# Designing a minibinder against a ferritin family protein

The target is a ferritin family protein from a Tissierellia bacterium, possibly just one domain of it. Its site is a helical surface mixing hydrophobic and charged side chains, which a 77-residue minibinder faces mainly with its first two helices.

Target sequence: MTQTELKLLKKAILNEVEGYEFYKLAAQGTTNQETADTFMLLAREEEKHVEWLQGLLGELSDDQNVAFEMASIDMPPSPEIFRWDKIQEEDAHRALTVFSIGMQMEEASAKFYEAGEKEAENDKVKKLFNILAKWEWAHYNQFLREYEILMDMYWSEQGYAPF

Starting binder sequence: QPPSLEEILSSFVRVFVLAAEAGDPESAARVVARFFELLKASGDSVSREEVEPILRRKFKENGFSEPDLEFFLRRLR

Predicted starting complex, target first:
């Protein structure tokens, strides 16, 4: 494992733990149960990413016995897992804030993984980063779609039309 | 059901520890700003007076110095 790859893996773990902690707190502060469950789903997905990265870091740091298996890594879920049509008006401002911050985090992570995949020399690091970039773009696209839907619903309920 | 201020600040300190280990203190500052933006969106107002005693305790528990704490607190604006 190169020093560059060590730094990439540590930075990746930091980014994923940030996402986990952010979405966990978003879920805990949400009164609508379906919305809270969705944020917890996101937190659990970020936690899976931490586990994969820590597993690979452990293998590359251990000369003997931990085989990291790429075949066990799931592809990203369908972007239709969110049900935001049930968000109550009192939760909308908070949800828009979570989605806005989430989009920034997911886009930055996706770009980090794409650049890191090109920079890494170890084949398992390149493969994991490629898969994680796809996960983060899937999350970003989900957030973008739902952010636009929620924004339209929020402004419609406020009686405003942008002009 | 909302997380306590102490639980929120524990999450911040965890990320701050990892940022220090990665050699990336600017990521720690960005995380603080993001988490306080989330608190404000929840309708809560959090003063430095409420935050500082908790952070001071958490930083001591994790071996952080007084300059590290002051760096964090300056980001609270």
């Amino acid at each position: 494992m190169t020093q560059t790859e060590l730094k990439l893996l540590k930075k990746a773990i930091l980014n994923e733990v940030e996402g986990y902690e952010f979405y966990k707190l978003a879920a805990q502060g949400t009164t609508n149960q379906e919305t809270a469950d969705t944020f917890m789903l996101l937190a659990r997905e970020e936690e899976k990413h931490v586990e994969w990265l820590q597993g690979l870091l452990g293998e590359l740091s251990d000369d003997q016995n931990v085989a990291f298996e790429m075949a066990s890594i799931d592809m990203p879920p369908s972007p239709e897992i969110f049900r935001w049509d049930k968000i109550q008006e009192e939760d909308a401002h908070r949800a828009l804030t979570v989605f806005s911050i989430g989009m920034q985090m997911e886009e930055a992570s996706a770009k980090f993984y794409e650049a890191g995949e090109k920079e890494a020399e170890n084949d398992k690091v390149k493969k994991l980063f490629n898969i994680l970039a796809k996960w983060e773009w899937a999350h970003y696209n989900q957030f973008l779609r739902e952010y636009e839907i929620l924004m339209d619903m929020y402004w419609s309920e406020q009686g405003y039309a942008p002009f | 059901q909302p997380p306590s201020l102490e639980e929120i600040l524990s999450s911040f300190v965890r990320v701050f520890v990892l940022a220090a280990e990665a050699g990336d203190p600017e990521s720690a500052a960005r995380v603080v700003a993001r988490f306080f933006e989330l608190l404000k969106a929840s309708g809560d107002s959090v003063s430095r007076e409420e935050v500082e005693p908790i952070l001071r305790r958490k930083f001591k528990e994790n071996g952080f110095s007084e300059p590290d704490l002051e760096f964090f607190l300056r980001r609270l604006r």

Every structure and binding effect here is computed, not measured. Replacements always refer to the binder, and each candidate is built from, and compared with, the best design so far.

## 1. What does L18F + R34L do?

Prediction: The candidate ranks worse. Originally, Leu18 in helix 1 packs against target Leu14 and Val17, while Arg34 in helix 2 forms a salt bridge with target Glu18. The variant has no reliable pose, so extra bulk and lost charge are only possible causes.

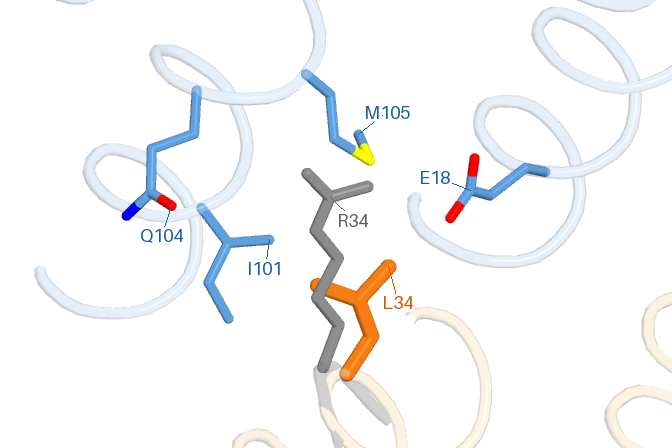
R34L near target Glu18, Ile101, Gln104 and Met105, with the old side chain gray, the new one orange and target residues blue. Throughout, dashed lines are the polar contacts of just the one model drawn; the discussion ignores those that don't recur across predictions.

## 2. How does R14M + A22N + A41Q fare?

Prediction: It ranks worse, and its placement is uncertain. Methionine cannot reproduce the salt bridge from Arg14 in helix 1 to target Glu21. Larger polar groups also replace Ala22, which grazes target Leu14, and Ala41, which rests on target Thr97.

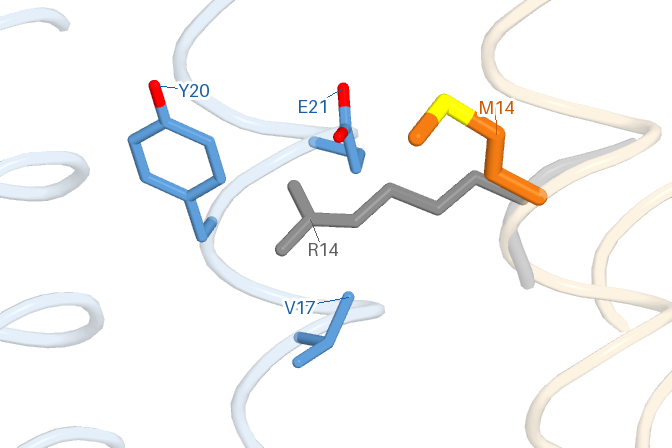
R14M overlaid on the earlier pose, beside target Val17, Tyr20 and Glu21.

## 3. What happens with I8M + L38E?

Prediction: The pair ranks worse, with no dependable pose. Ile8 originally touches target Leu25, and Leu38 in helix 2 nestles against target Phe22, Leu25, Ala26 and Arg94. A carboxylate probably suits this largely hydrophobic patch poorly.

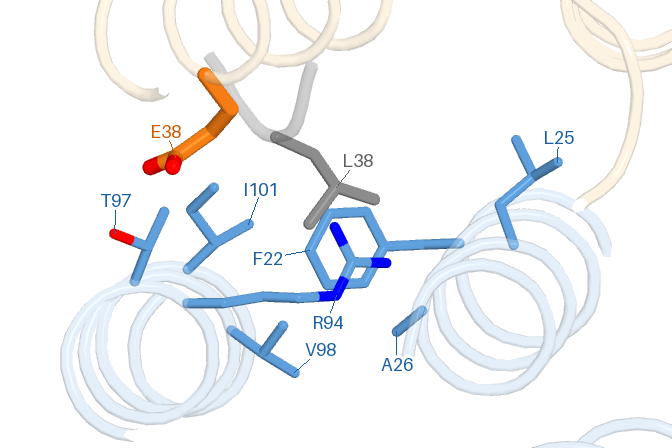
L38E overlaid on the earlier pose, among target Phe22, Leu25, Ala26 and Arg94.

## 4. What about R34F + L38F?

Prediction: This candidate ranks worse and cannot be placed with confidence. Phenylalanine at 34 cannot pair with target Glu18, and a ring at 38 may fit less neatly than leucine against target Phe22 and Leu25.

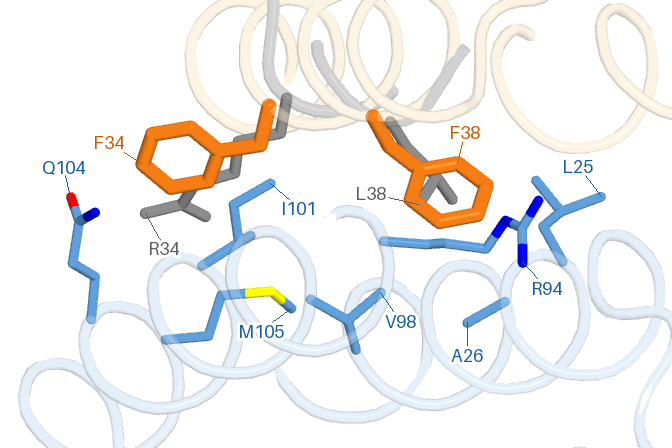
R34F + L38F with target Leu25, Ala26, Ile101 and Met105.

## 5. What comes of E21D + V31S + S42Q?

Prediction: It ranks far better and becomes the best design so far. In helix 1, binder Glu21 hardly reaches target Lys10, whereas the shorter Asp21 packs against it and forms a salt bridge. In helix 2, Ser31 keeps valine's contact with target Glu18 and adds a hydrogen bond. Gln42 preserves serine's hydrogen bond to target Arg94. The new polar pairings plausibly explain the gain, though no replacement is tested alone.

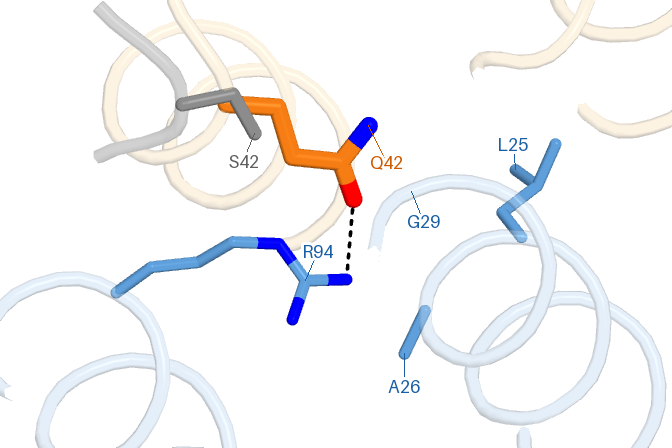
S42Q near target Leu25, Ala26, Gly29 and Arg94.

## 6. How does P2G + R14L + R34H compare?

Prediction: The combination ranks far worse. Leu14 of the binder still touches target Val17 but loses the salt bridge to target Glu21. His34 keeps only target Ile101, giving up Met105 and the salt bridge to Glu18. Position 2 makes little contact either way, so the lost charge pairs are the likelier cause.

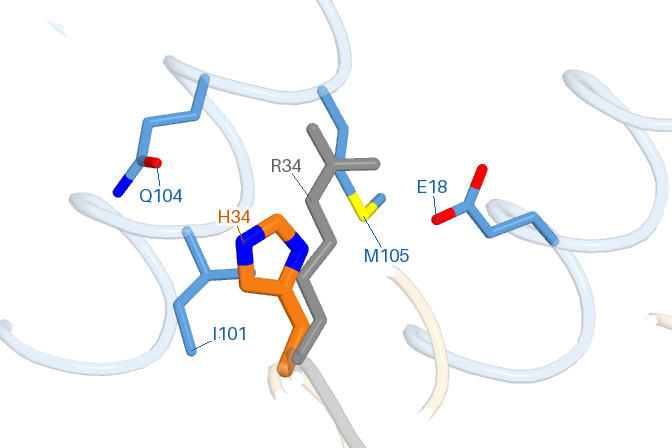
R34H beside target Glu18, Ile101, Gln104 and Met105.

## 7. What is the effect of R14E + D21Q + A22D?

Prediction: It ranks far worse, without a trustworthy pose. Glutamate at 14 would face the like charge of target Glu21. Neutral Gln21 cannot keep the salt bridge to target Lys10, and Asp22 replaces an alanine packed against that lysine. Disrupted charge matching is a reasonable inference.

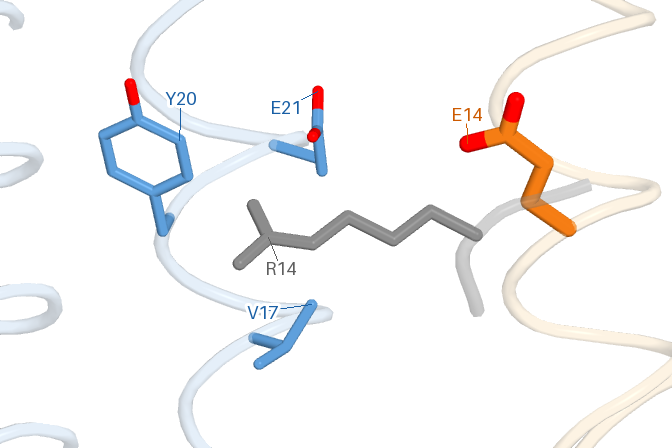
R14E near target Val17, Tyr20 and Glu21.

## 8. Where does V15H + A19V land?

Prediction: These replacements rank far worse, leaving the binding geometry unclear. Val15 and Ala19 in helix 1 lie against target Glu18 and Leu14, respectively. Larger side chains may keep the helices from sitting close together.

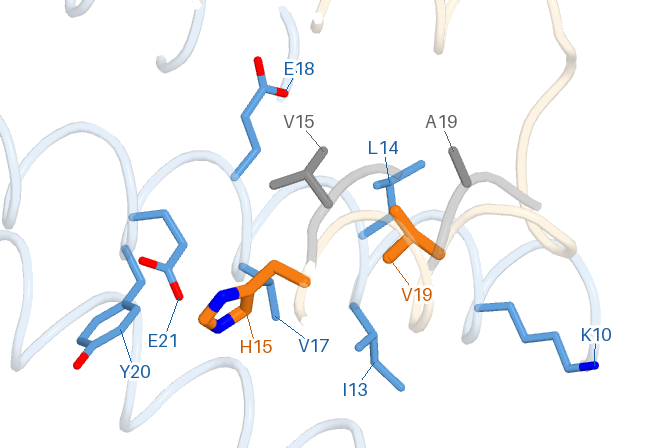
V15H + A19V overlaid on the earlier pose, with target Leu14, Val17, Glu18 and Glu21.

## 9. What follows from R14L + L18I + Q42D?

Prediction: The candidate ranks far worse and has no convincing placement. Position 14 again loses the charge that pairs with target Glu21. Isoleucine reshapes the side chain facing target Leu14 and Val17, and aspartate shortens the one bonded to target Arg94. Their separate effects are unknown.

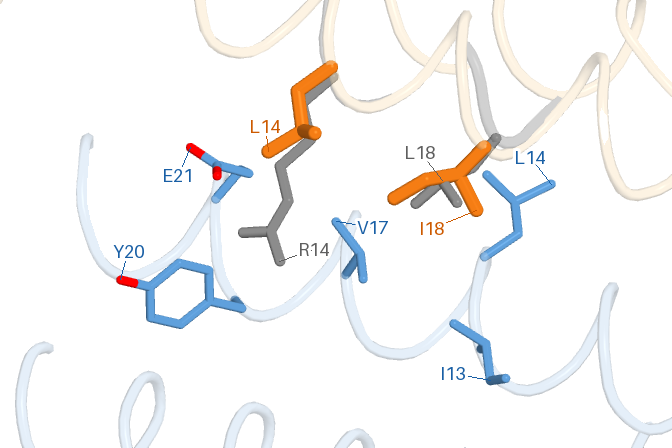
R14L + L18I near target Leu14, Val17 and Glu21.

## 10. What does Q1N + R34Y do?

Prediction: This pair ranks better and is carried forward. Tyr34 keeps arginine's packing against target Glu18, Ile101 and Met105 and adds Gln104. Its salt bridge is gone, but binder Arg30 now forms one with target Glu18. Asn1 loses a backbone hydrogen bond to target Gln28. Broader packing with a substitute charge partner may explain the gain, although the earlier candidate with phenylalanine at 34 shows that a ring is no guarantee.

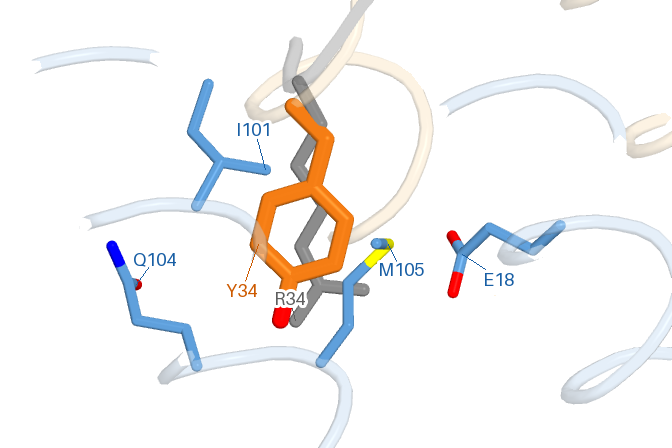
R34Y among target Glu18, Ile101, Gln104 and Met105.

## 11. How does S27R + Y34V + E37Q fare?

Prediction: It ranks far worse. Arg27 in helix 2 gains a hydrogen bond to target Asn15 and a salt bridge to target Glu18, but binder Arg30 and Asp24 lose their salt bridges. Val34 touches only target Phe22, abandoning tyrosine's broad patch, and position 37 stays marginal. The losses seem to outweigh the new bonds.

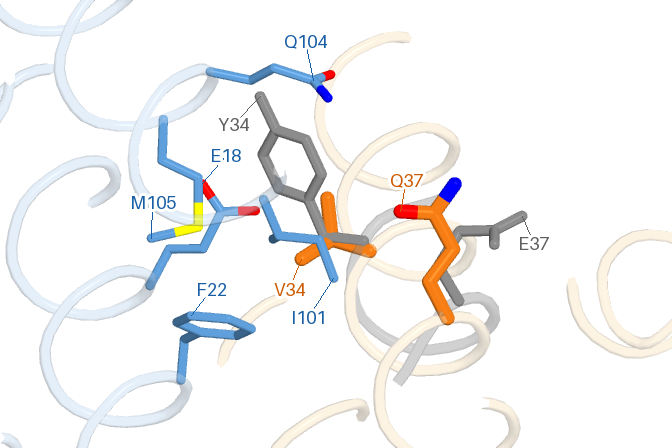
Y34V + E37Q with target Phe22, Ile101, Gln104 and Met105.

## 12. What happens with P3A + R30Q + D44P?

Prediction: Together they rank worse. In the N-terminal loop, Ala3 keeps proline's contact with target Gln28 but loses Leu25. Gln30 gives up arginine's bonds to target Asn15 and Glu18, while position 44 has no lasting target contact either way. Both the lost packing and the lost charge could contribute.

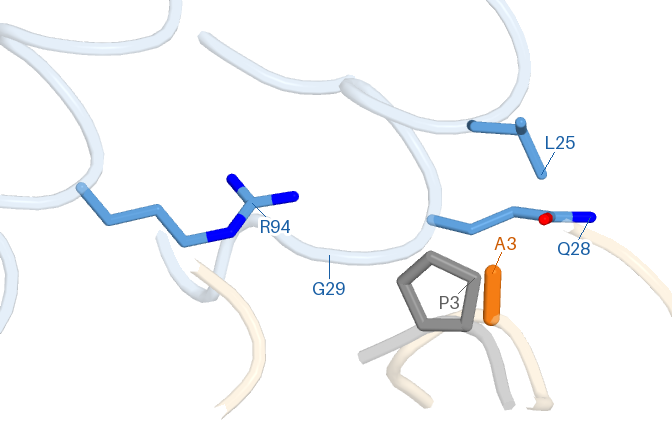
P3A near target Leu25, Gln28 and Gly29.

## 13. What about P3V + L5I + E7D?

Prediction: The candidate ranks better and is now the best design so far. Val3 keeps contact with target Leu25 but not Gln28, Asp7 retains glutamate's hydrogen bond to target Gln28, and position 5 stays off the interface. Elsewhere, binder Glu37 and Leu38 gain packing against target Ile101 and Ala26, respectively, while Ile8 loses target Leu25. These small shifts do not clearly explain the improvement.

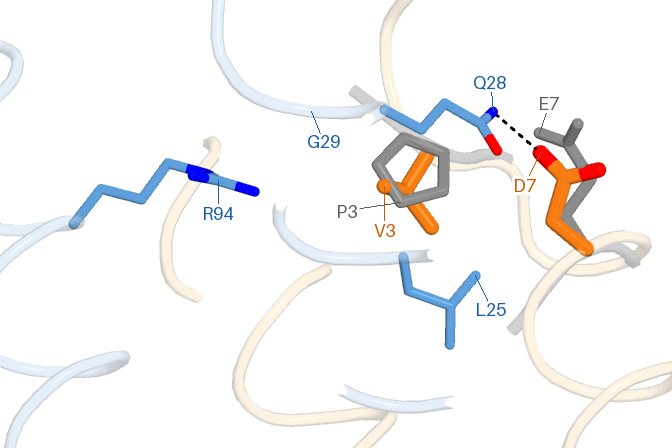
P3V + E7D beside target Leu25, Gln28 and Gly29.

## 14. What comes of P2N + A41E?

Prediction: It ranks worse. Glu41 in helix 2 trades alanine's contact with target Thr97 for packing on His93 and Arg94, plus a salt bridge and a hydrogen bond to that arginine. Asn2 loses the backbone hydrogen bond from Pro2 to target Gln28. A looser N-terminal loop might offset the added contacts.

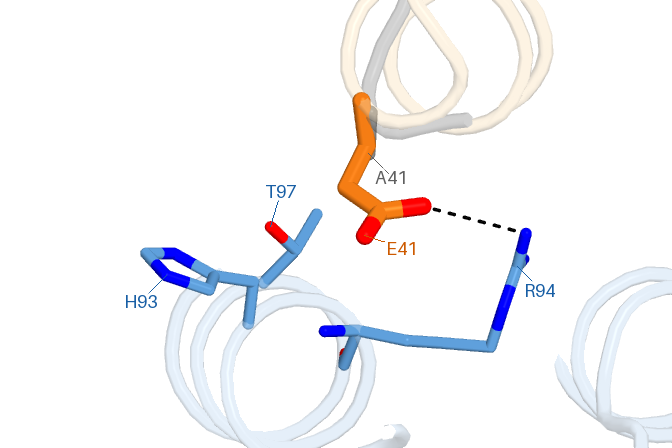
A41E near target His93, Arg94 and Thr97.

## 15. How does L38F + A41E compare?

Prediction: This combination ranks far worse. Phe38 touches the same target residues as leucine, and Glu41 hydrogen-bonds to target Thr97 without forming a salt bridge. Some contacts appear elsewhere, but binder Asp7 loses its hydrogen bond, and Ser31 and Phe35 lose packing against target Glu18 and Glu21, respectively. The larger ring may be shifting the interface.

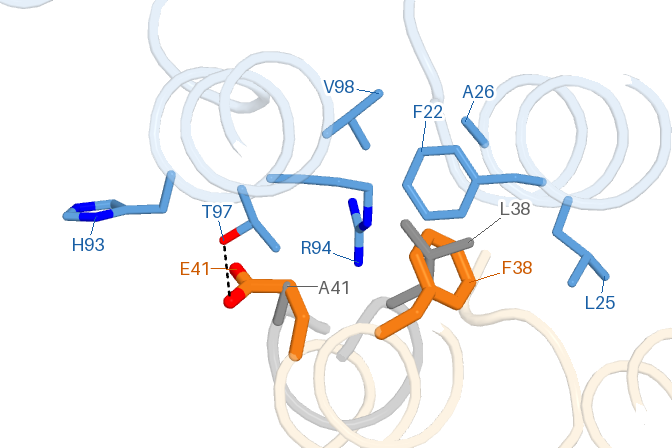
L38F + A41E with target Phe22, Leu25, Arg94 and Thr97.

## 16. What is the effect of R14K + A41E?

Prediction: It ranks about the same, so neither replacement is kept. Lys14 preserves the salt bridge to target Glu21, but loses arginine's packing on Val17 and Glu21 and sits near the like charge of target Lys24. Glu41 forms a salt bridge with target Arg94 while still touching Thr97. Gains and losses may cancel.

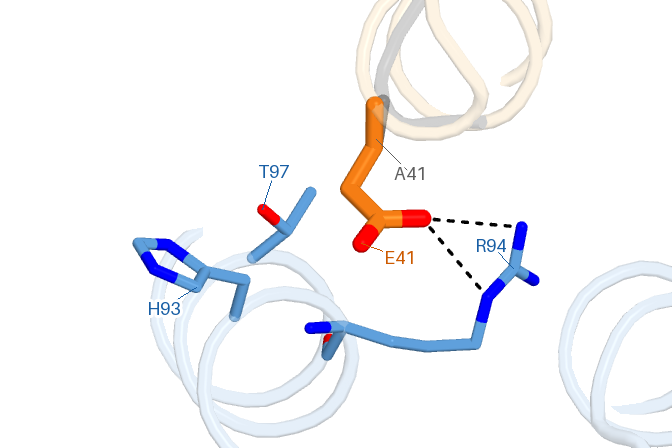
A41E beside target His93, Arg94 and Thr97.

## 17. Where does R30F + S31A land?

Prediction: The pair ranks far worse. Phe30 only brushes target Glu18, where arginine makes a salt bridge, and Ala31 loses serine's hydrogen bond and packing there. Depriving this carboxylate of both partners probably accounts for the drop.

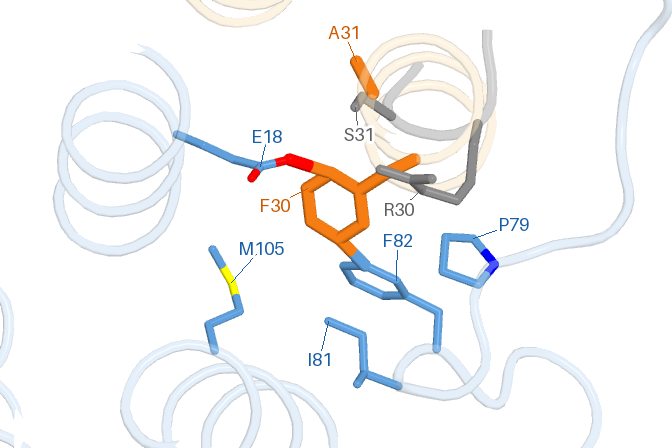
R30F + S31A, with the old binder overlaid on the new pose, near target Glu18, Pro79, Ile81, Phe82 and Met105.

## What does this target want from a binder?

The best design overall is candidate 13, which carries Q1N + P3V + L5I + E7D + E21D + V31S + R34Y + S42Q. It ranks far better than the start, and its interface is predicted with confidence.

Final binder sequence: NPVSIEDILSSFVRVFVLAADAGDPESAARSVAYFFELLKAQGDSVSREEVEPILRRKFKENGFSEPDLEFFLRRLR

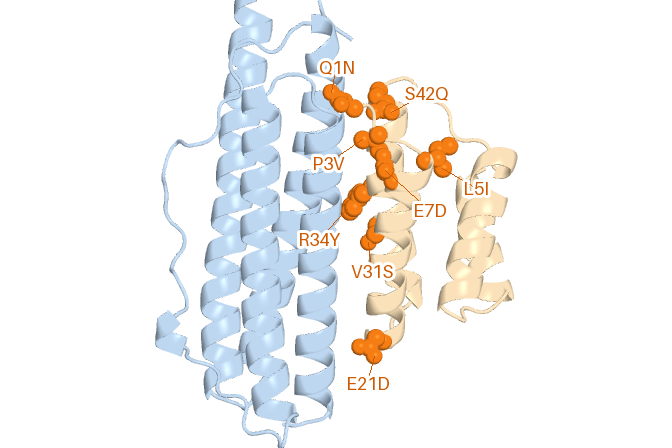
The final complex, with the target pale blue, the binder pale orange and side chains that differ from the start as orange spheres.

The predictions favor a hydrophobic center. Binder Leu18 and Ala19 cover target Leu14, Phe35 and Leu38 meet target Phe22 and Leu25, and Tyr34 spans target Ile101, Gln104 and Met105. At the edge, Val3 touches target Leu25, while the Pro2 backbone and Asp7 hydrogen-bond to target Gln28.

Around that center, they favor matched polar partners: a positive side chain at 14 for target Glu21, aspartate at 21 for target Lys10, and arginine at 30 with serine at 31 for target Glu18.

Since the replacements all come in groups, the cautions are inferences. The predictions argue against removing those partners, enlarging Val15 and Ala19 together, shrinking Tyr34, or putting a charge or ring at 38. Glutamate at 41 adds contacts, yet no candidate carrying it ranks better.